Target, the S1 motif domain of small ribosomal subunit protein bS1c from Porphyra purpurea: GNIIEGVINQITPYGLFIKAGNLKGLVHISEINVKQVERIPSQFKIGDTIKAVIIHVDKKQGRLSLSMK

Starting binder, a nanobody: QVQLQESGGGLVQPGSSLRLSCAASGFTDDSQYMHWVRQAPGKGPEWVSSISGDSSTINYATSVKGRFSISRDNPSKTLYLQMNSLRPEDSAVYYCARHDFDDESDSGEVKDYRGQGTQVTVSS

Predicted starting complex, target first:
């Protein structure tokens, strides 16, 4: 796990899509807050900068799976 | 050309089971996560479950864990949600969803696909 800093560029019911330079990734909803995992917390907004840990790299497609736990 | 189509909803009594299906067409990559999301009238969308491309990673919302089971069959390009012990609070339009990263775009936009939904109504 390396830590990256990126900007939320899309919010979906199942996660946050993050852009960090040319890299793109998903913070799945299960990797955000684990207490009551049904909805993305309302404090997250498009344009917010967040820090996340890289949990998986899909080198074939240049995509990241990210965690904020 | 890319389409997701949900089916299998209906009106049932509490305690009943339903099996939802989502037919995916136009996708060339089976490696992406697929998701079930639901939305009741007047409420925001609620995540239900997700499954990885090879089905090795599966997650459920707390409210459905132990009652719902997600699965997928990649040869037929079909996603499933088995819903058991249905409750009135499970009533919603259920959508399947998938994302694809656009490797050719400089905008960074991710293509987020969902179908038209299938209505599940649980009423005594």
């Amino acid at each position: 796990g390396n830590i990256i800093e990126g900007v939320i560029n899309q919010i979906t019911p199942y996660g946050l899509f993050i852009k960090a330079g040319n890299l793109k990734g998903l913070v799945h909803i299960s990797e955000i807050n684990v207490k009551q995992v049904e909805r993305i917390p309302s404090q997250f907004k498009i344009g917010d900068t967040i820090k996340a840990v890289i949990i998986h790299v899909d080198k074939k497609q240049g995509r990241l799976s990210l965690s904020m736990k | 050309q890319v389409q997701l189509q949900e089916s299998g909803g209906g009106l049932v009594q509490p305690g009943s089971s339903l099996r939802l299906s989502c037919a995916a067409s136009g996708f060339t990559d089976d490696s992406q996560y697929m998701h079930w999301v639901r939305q009741a009238p007047g409420k925001g969308p609620e995540w239900v479950s997700s499954i990885s491309g090879d089905s090795s990673t599966i997650n459920y919302a707390t409210s459905v864990k132990g009652r719902f089971s997600i699965s997928r069959d990649n040869p037929s390009k079909t996603l499933y949600l088995q819903m058991n012990s249905l409750r009135p609070e499970d009533s919603a339009v259920y959508y399947c969803a998938r994302h694809d990263f656009d490797d050719e775009s400089d905008s960074g936009e991710v293509k987020d696909y969902r179908g038209q939904g299938t209505q599940v109504t649980v009423s005594s």

The target site offers ring-shaped side chains (Pro13, Tyr14, Phe17, His28) among polar and charged ones (Asn9, Lys19, Lys24, Glu38, Gln61, Arg63). Numbering runs sequentially along each chain, without an antibody scheme. Edited residues are always the binder's, and the partners they touch are the target's.

Each trial is compared with the parent, the best design so far. Every structure here, and every gain, loss or tie, is computed rather than measured.

## Trial 1

Problem: His35 rests against target Tyr14, while Val110 touches Phe17 and makes a backbone hydrogen bond to Gln10. What follows from His35 to Glu with Val110 to Ile?

Solution: The variant is predicted to bind far worse. It has no reliable pose, so contacts cannot explain the drop.

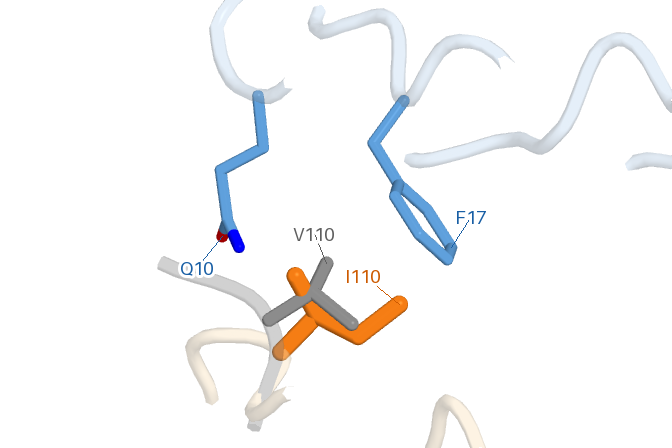
Val110 to Ile, overlaid on the parent's pose near Gln10 and Phe17, with the old side chain gray, the new orange and target residues blue. Here and below, any dashes link polar atoms that lie close in one sampled model; only those that persist from model to model count as bonds in the text.

## Trial 2

Problem: Gln32 hydrogen-bonds to target Gln61, and His35 lies against Tyr14. How do Gln32 to Tyr and His35 to Glu, both in CDR1, fare?

Solution: They are expected to hurt greatly. Tyr32 only grazes Gln61. Glu35 still meets Tyr14, but binder Ser50 and Asn59 stop packing against His28. A carboxylate may suit this aromatic patch poorly.

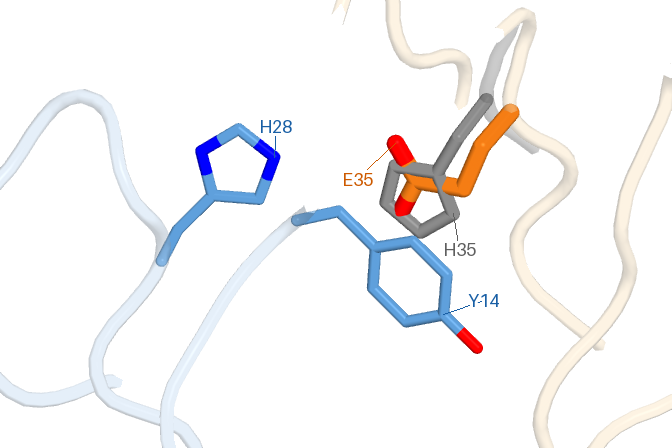
His35 to Glu, beside target Tyr14 and His28.

## Trial 3

Problem: Asp29 and Gln32 hydrogen-bond to target Gln61, while Met34 and Glu104 have no lasting partner. What about Asp29 to Ser, Gln32 to Asp, Met34 to Ser and Glu104 to Asp?

Solution: Predicted binding is about unchanged, and the parent stays. Both Gln61 bonds go, and Asp32 forms a salt bridge with Arg63. Either that compensates or the bonds matter little.

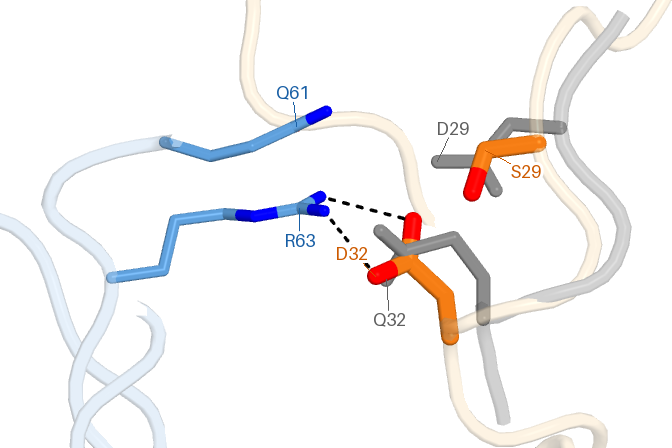
Gln32 to Asp and Asp29 to Ser, with target Gln61 and Arg63.

## Trial 4

Problem: In CDR3, His99 touches target Tyr14 and Phe17, Ser105 grazes Lys24, Gly108's backbone bonds to Asn9, and Val110 meets Gln10 and Phe17. What comes of His99 to Tyr, Ser105 to Lys, Gly108 to Trp and Val110 to Ile?

Solution: This is a much poorer predicted binder, with no dependable pose. Every edit adds bulk, so the loop may no longer fit.

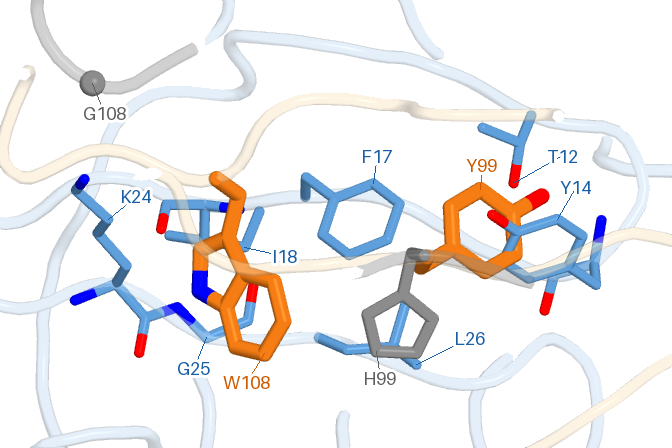
Gly108 to Trp and His99 to Tyr, overlaid on the parent's pose near target Tyr14, Phe17 and Lys24.

## Trial 5

Problem: His35 and His99 share target Tyr14, His99 also touches Phe17, Ser50 hydrogen-bonds to His28, and Gly108 to Asn9. What do His35 to Asp, Ser50 to Gly, His99 to Arg and Gly108 to Leu do?

Solution: They are predicted to impair binding severely. Asp35 and Arg99 bond to His28 and Leu108 reaches Lys19, but Gly50 loses contact and binder Asp112 loses its Tyr14 bond. The new contacts apparently cannot replace the old.

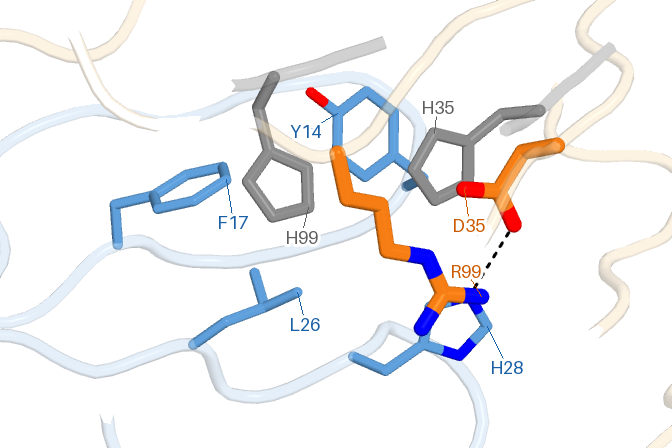
His99 to Arg and His35 to Asp, among target Tyr14, Phe17, Leu26 and His28.

## Trial 6

Problem: His35 and Ala97 both sit against target Tyr14. How does that patch take His35 to Ile with Ala97 to Phe?

Solution: The design is predicted to bind much worse, and its pose is uncertain. Crowding by Phe or loss of the histidine ring could be responsible.

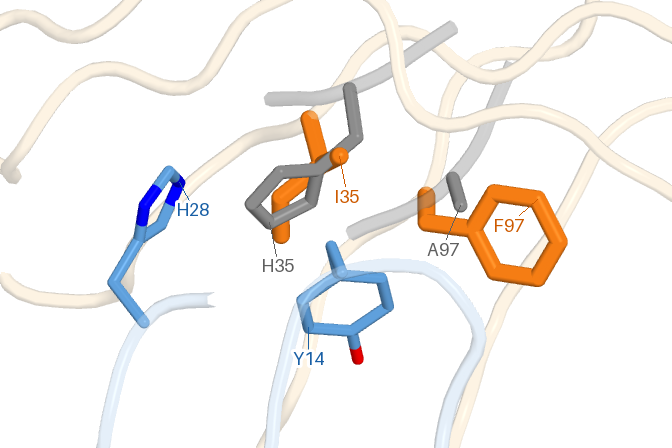
His35 to Ile and Ala97 to Phe, near target Tyr14 and His28.

## Trial 7

Problem: Gln32 bonds to target Gln61, and Phe101 in CDR3 lies on Phe17, Lys24 and Arg63. What happens with Gln32 to Asp and Phe101 to Trp?

Solution: The pair is predicted to improve binding and is carried forward. Asp32 has no stable contact, while Trp101 adds Gly25 and Leu26. The broader ring may cover more surface in this version of the loop.

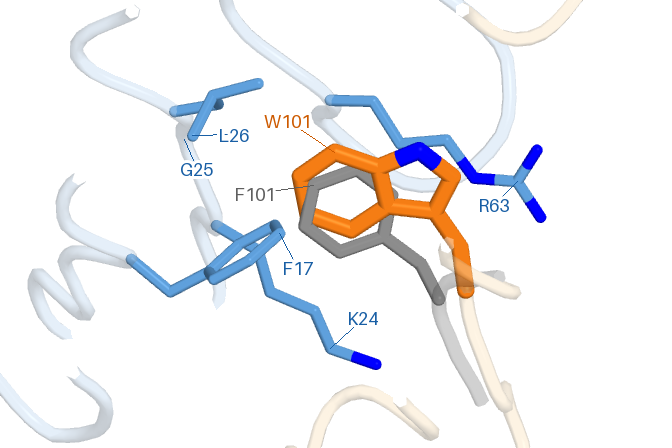
Phe101 to Trp, with target Phe17, Lys24, Gly25, Leu26 and Arg63.

## Trial 8

Problem: Asp29 now has no steady partner, and Trp101 spans target Phe17, Lys24 through Leu26, and Arg63. What of Asp29 to Ser with Trp101 to Phe?

Solution: The result is a poorer predicted binder. Ser29 stays unengaged and Phe101 misses Leu26, so reduced packing is a plausible cause.

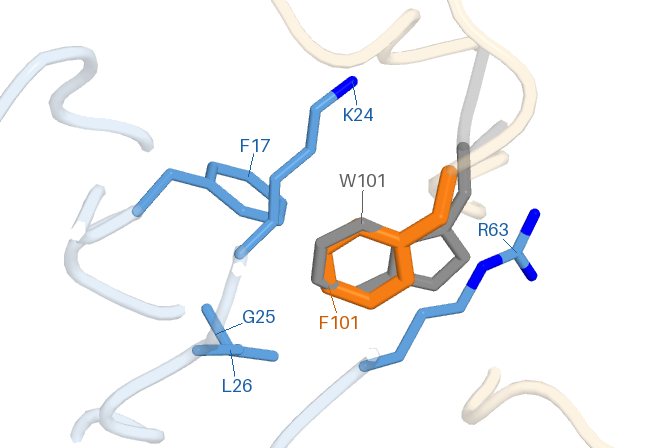
Trp101 to Phe, with target Phe17, Leu26 and Arg63.

## Trial 9

Problem: Asp29 and Tyr33 lack stable contacts, Asn59 in CDR2 meets target His28 and Ser30, and His99 touches Phe17. How do Asp29 to Asn, Tyr33 to Met, Asn59 to Thr and His99 to Gly fare?

Solution: The variant is predicted to bind better and becomes the parent. Gly99 makes a backbone hydrogen bond to Tyr14, while the other new residues touch only lightly. Binder Asp100 gains a salt bridge with Arg63, and Trp101 trades packing at Gly25 and Leu26 for Asn9 and Ile18. Glycine may let CDR3 settle differently, though its effect is not isolated.

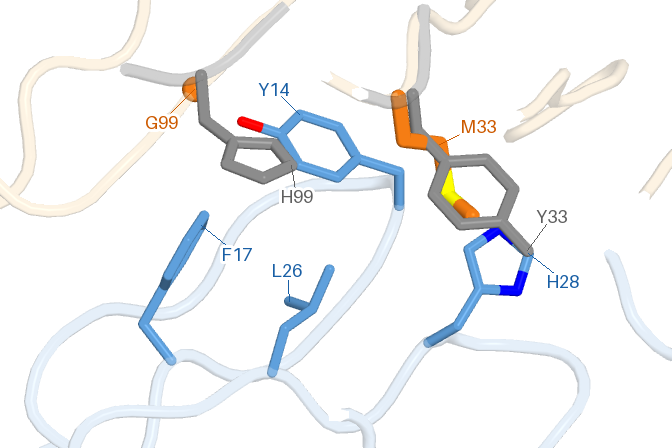
His99 to Gly and Tyr33 to Met, near target Tyr14, Phe17 and His28.

## Trial 10

Problem: Ser31 grazes target Gln61, Ser50 bonds to His28, Asp100 pairs with Arg63, and Val110 touches Gln10 and Phe17. What follows from Ser31 to Phe, Ser50 to Tyr, Asp100 to Tyr and Val110 to Thr?

Solution: The set is expected to hurt badly. No trustworthy pose emerges, so crowding by the new rings is only a guess.

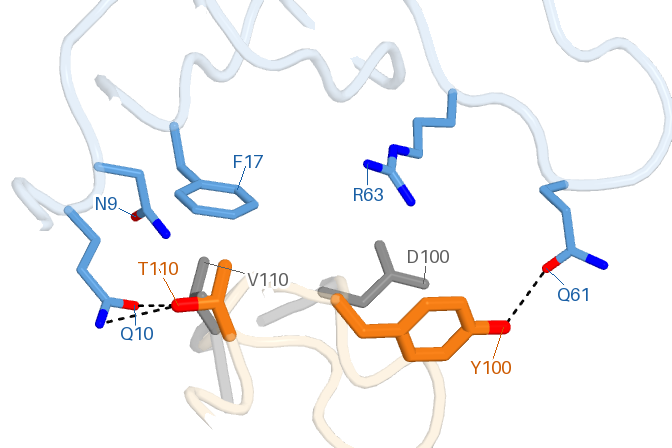
Val110 to Thr and Asp100 to Tyr, near target Gln10, Phe17 and Arg63.

## Trial 11

Problem: Asn29 brushes target Gln61, Thr59 brushes His28 and Ser30, Gly99 bonds to Tyr14, and Asp100 pairs with Arg63. What about Asn29 to Ser, Thr59 to Asn, Gly99 to Tyr and Asp100 to Glu?

Solution: Together they are predicted to impair binding. Asn59 packs more closely and Tyr99 meets Tyr14, Phe17 and Leu26, but Ser29 and Glu100 go unpartnered. Binder Trp101 leaves Asn9, Ile18 and Lys19, suggesting that bulk at 99 displaces the loop.

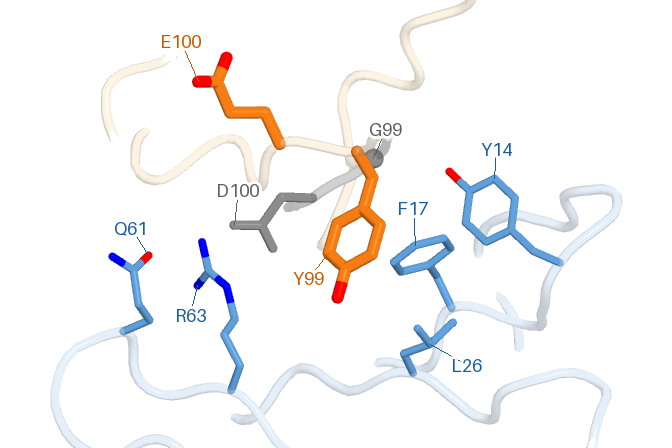
Gly99 to Tyr and Asp100 to Glu, with target Tyr14, Phe17, Leu26 and Arg63.

## Trial 12

Problem: Asn29 lightly touches target Gln61, Thr59 skims His28 and Ser30, Ser107 grazes Lys19, and Asp112 hydrogen-bonds to Tyr14. What do Asn29 to Asp, Thr59 to Asn, Ser107 to Phe and Asp112 to Glu do?

Solution: The variant is predicted to bind about equally and is not kept. Phe107's backbone bonds to Lys19, Asn59 packs closer and Glu112 rests on Thr12. These may offset losses that include the Tyr14 bond and binder Asp100's salt bridge.

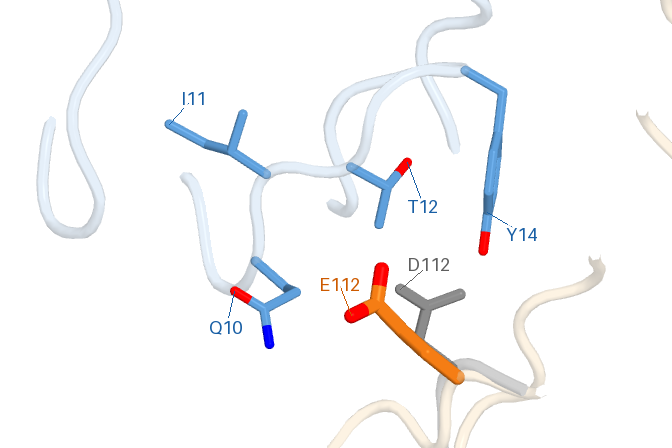
Asp112 to Glu, beside target Thr12 and Tyr14.

## Trial 13

Problem: Ala97 touches target Tyr14, and Asp100 pairs with Arg63. What comes of Ala97 to Ser with Asp100 to Arg?

Solution: Little change in binding is expected, and the parent remains. Ser97 keeps the Tyr14 contact, while Arg100 merely brushes Phe17 and Gln61. Since even a charge reversal is tolerated, this salt bridge seems dispensable.

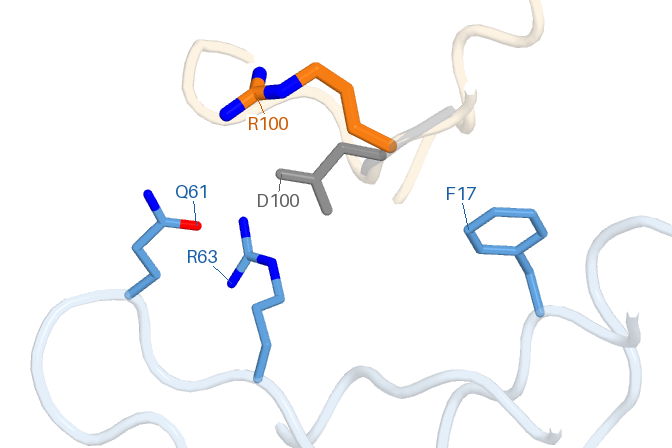
Asp100 to Arg, near target Phe17, Gln61 and Arg63.

## Trial 14

Problem: Asp32 grazes target Gln61, while Trp101 covers Asn9, Phe17, Ile18, Lys19, Lys24 and Arg63 and bonds to Gly25's backbone. How do Asp32 to Gln and Trp101 to Phe fare?

Solution: They give a better predicted binder, which becomes the parent. Gln32 makes no lasting contact. Phe101 keeps the packing partners and adds Gly25, and the backbones of binder Asp106 and Ser107 bond to Lys19 and Asn9. The contrast with trial 8 suggests that the preferred ring depends on the surrounding loop, which now contains Gly99.

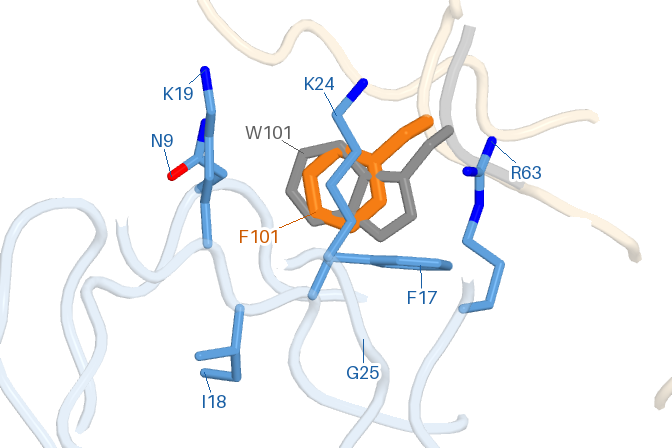
Trp101 to Phe, among target Asn9, Phe17, Ile18, Lys19 and Arg63.

## Trial 15

Problem: Asp100 pairs with target Arg63, and Phe101 covers the patch around Phe17. What happens with Asp100 to Trp and Phe101 to Gln?

Solution: The design is predicted to bind far worse. Trp100 takes over part of the patch, but Gln101 only skims Gln10 and Tyr14. Binder Gly99, Asp103 and Asp106 lose polar contacts, so moving the ring one position probably disturbs the whole loop.

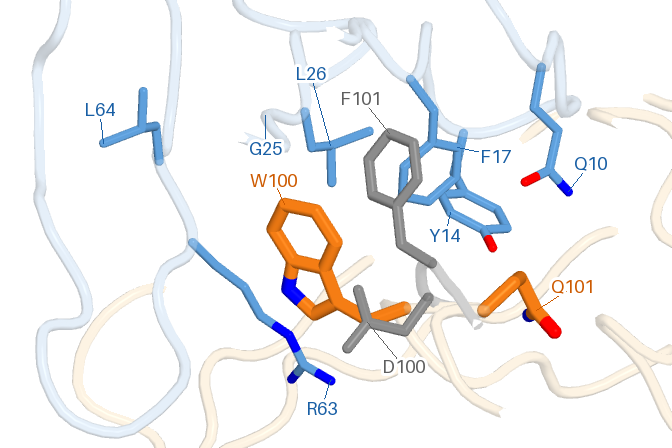
Phe101 to Gln and Asp100 to Trp, with target Gln10, Tyr14, Phe17 and Arg63.

## Trial 16

Problem: Phe101 occupies that same patch, and Asp112 touches target Thr12 and bonds to Tyr14. What of Phe101 to Met with Asp112 to Glu?

Solution: These edits are expected to hurt. Met101 misses Asn9, Ile18 and Lys19, Glu112 keeps only Thr12, and both salt bridges to Arg63 vanish. A flexible chain may fill the patch less well than a flat ring.

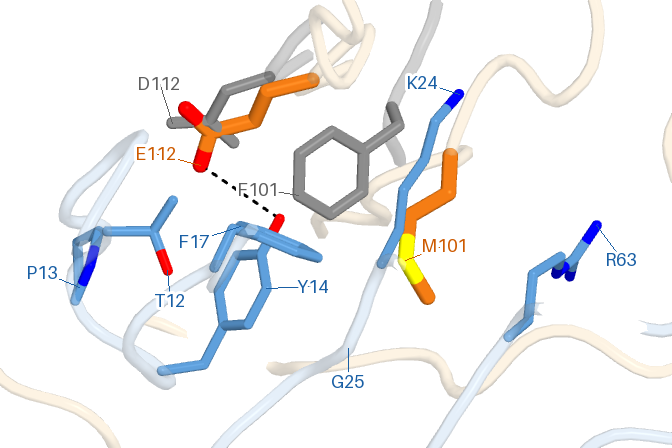
Phe101 to Met and Asp112 to Glu, near target Thr12, Tyr14, Phe17 and Arg63.

## Trial 17

Problem: Gly99 bonds to target Tyr14, and Asp100 lies against Arg63. What follows from Gly99 to Met and Asp100 to Glu?

Solution: A much poorer predicted binder results. Met99 touches Phe17, Glu100 has no stable partner, and binder Phe101 loses Asn9, Ile18 and Lys19. As in trial 11, a side chain at 99 may push the ring out of place.

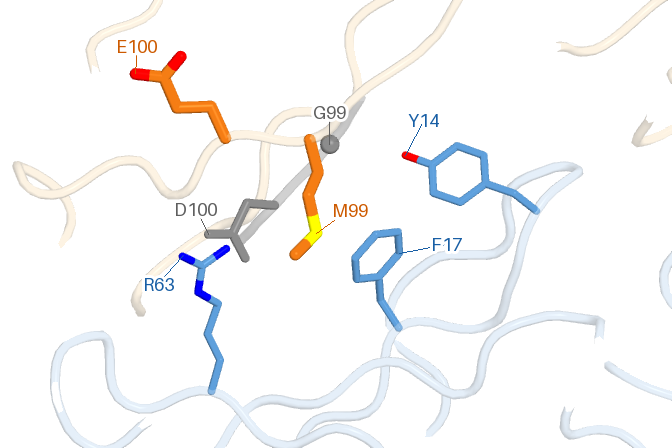
Gly99 to Met and Asp100 to Glu, with target Tyr14, Phe17 and Arg63.

## Trial 18

Problem: With Gly99 bonded to target Tyr14 and Phe101 on the Phe17 patch, what do Gly99 to Asp and Phe101 to Trp do?

Solution: They are predicted to impair binding. Asp99 meets Phe17 and forms a salt bridge with Arg63, yet Trp101 retains only Phe17, Lys24 and Arg63. The new charge pair seemingly cannot repay the lost packing and backbone bonds.

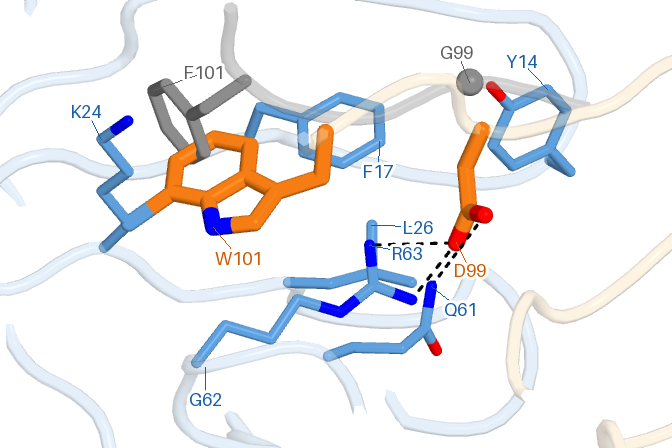
Phe101 to Trp and Gly99 to Asp, near target Tyr14, Phe17, Lys24 and Arg63.

## What the predictions favor

The best design comes from trial 14 and is predicted to bind far better than the start: QVQLQESGGGLVQPGSSLRLSCAASGFTNDSQMMHWVRQAPGKGPEWVSSISGDSSTITYATSVKGRFSISRDNPSKTLYLQMNSLRPEDSAVYYCARGDFDDESDSGEVKDYRGQGTQVTVSS

Its net edits are Asp29 to Asn, Tyr33 to Met, Asn59 to Thr and His99 to Gly.

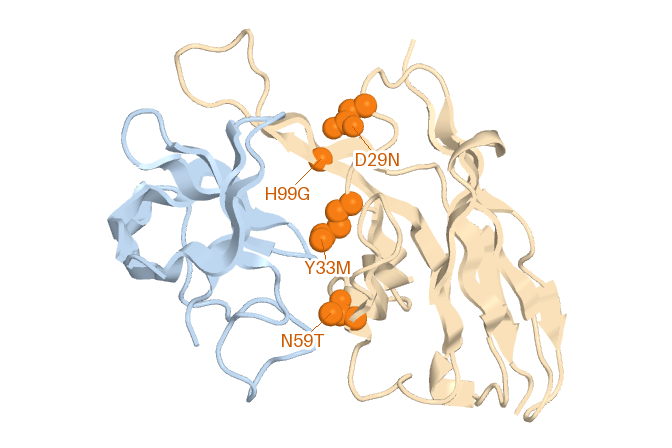
The final complex, with the target pale blue, the binder pale orange and side chains that differ from the start as orange spheres.

The predictions favor a CDR3 with glycine at 99 and an aromatic ring at 101, preferably Phe in that setting, spread over target Asn9, Phe17, Ile18, Lys19, Lys24, Gly25 and Arg63. Binder Asp103 pairs with Arg63, Val110 rests on Gln10 and Phe17, and the backbone at binder positions 106 to 108 bonds to Lys19 and Asn9.

Target Tyr14 is held by binder His35, Gly99, Asp112 and a small residue at 97, while target His28 takes a hydrogen bond from Ser50. Binder framework residues Val37, Pro45 and Trp47 supply hydrophobic packing around target Pro13, Tyr14 and His28, though no trial tests them.

Binder positions 29, 32 and 59 appear more forgiving, as does the charge at 100. Judging from combined edits, the changes to avoid are replacing His35, putting large rings at 50, 97 or 100, adding bulk at 108, restoring a side chain at 99, and removing the ring at 101.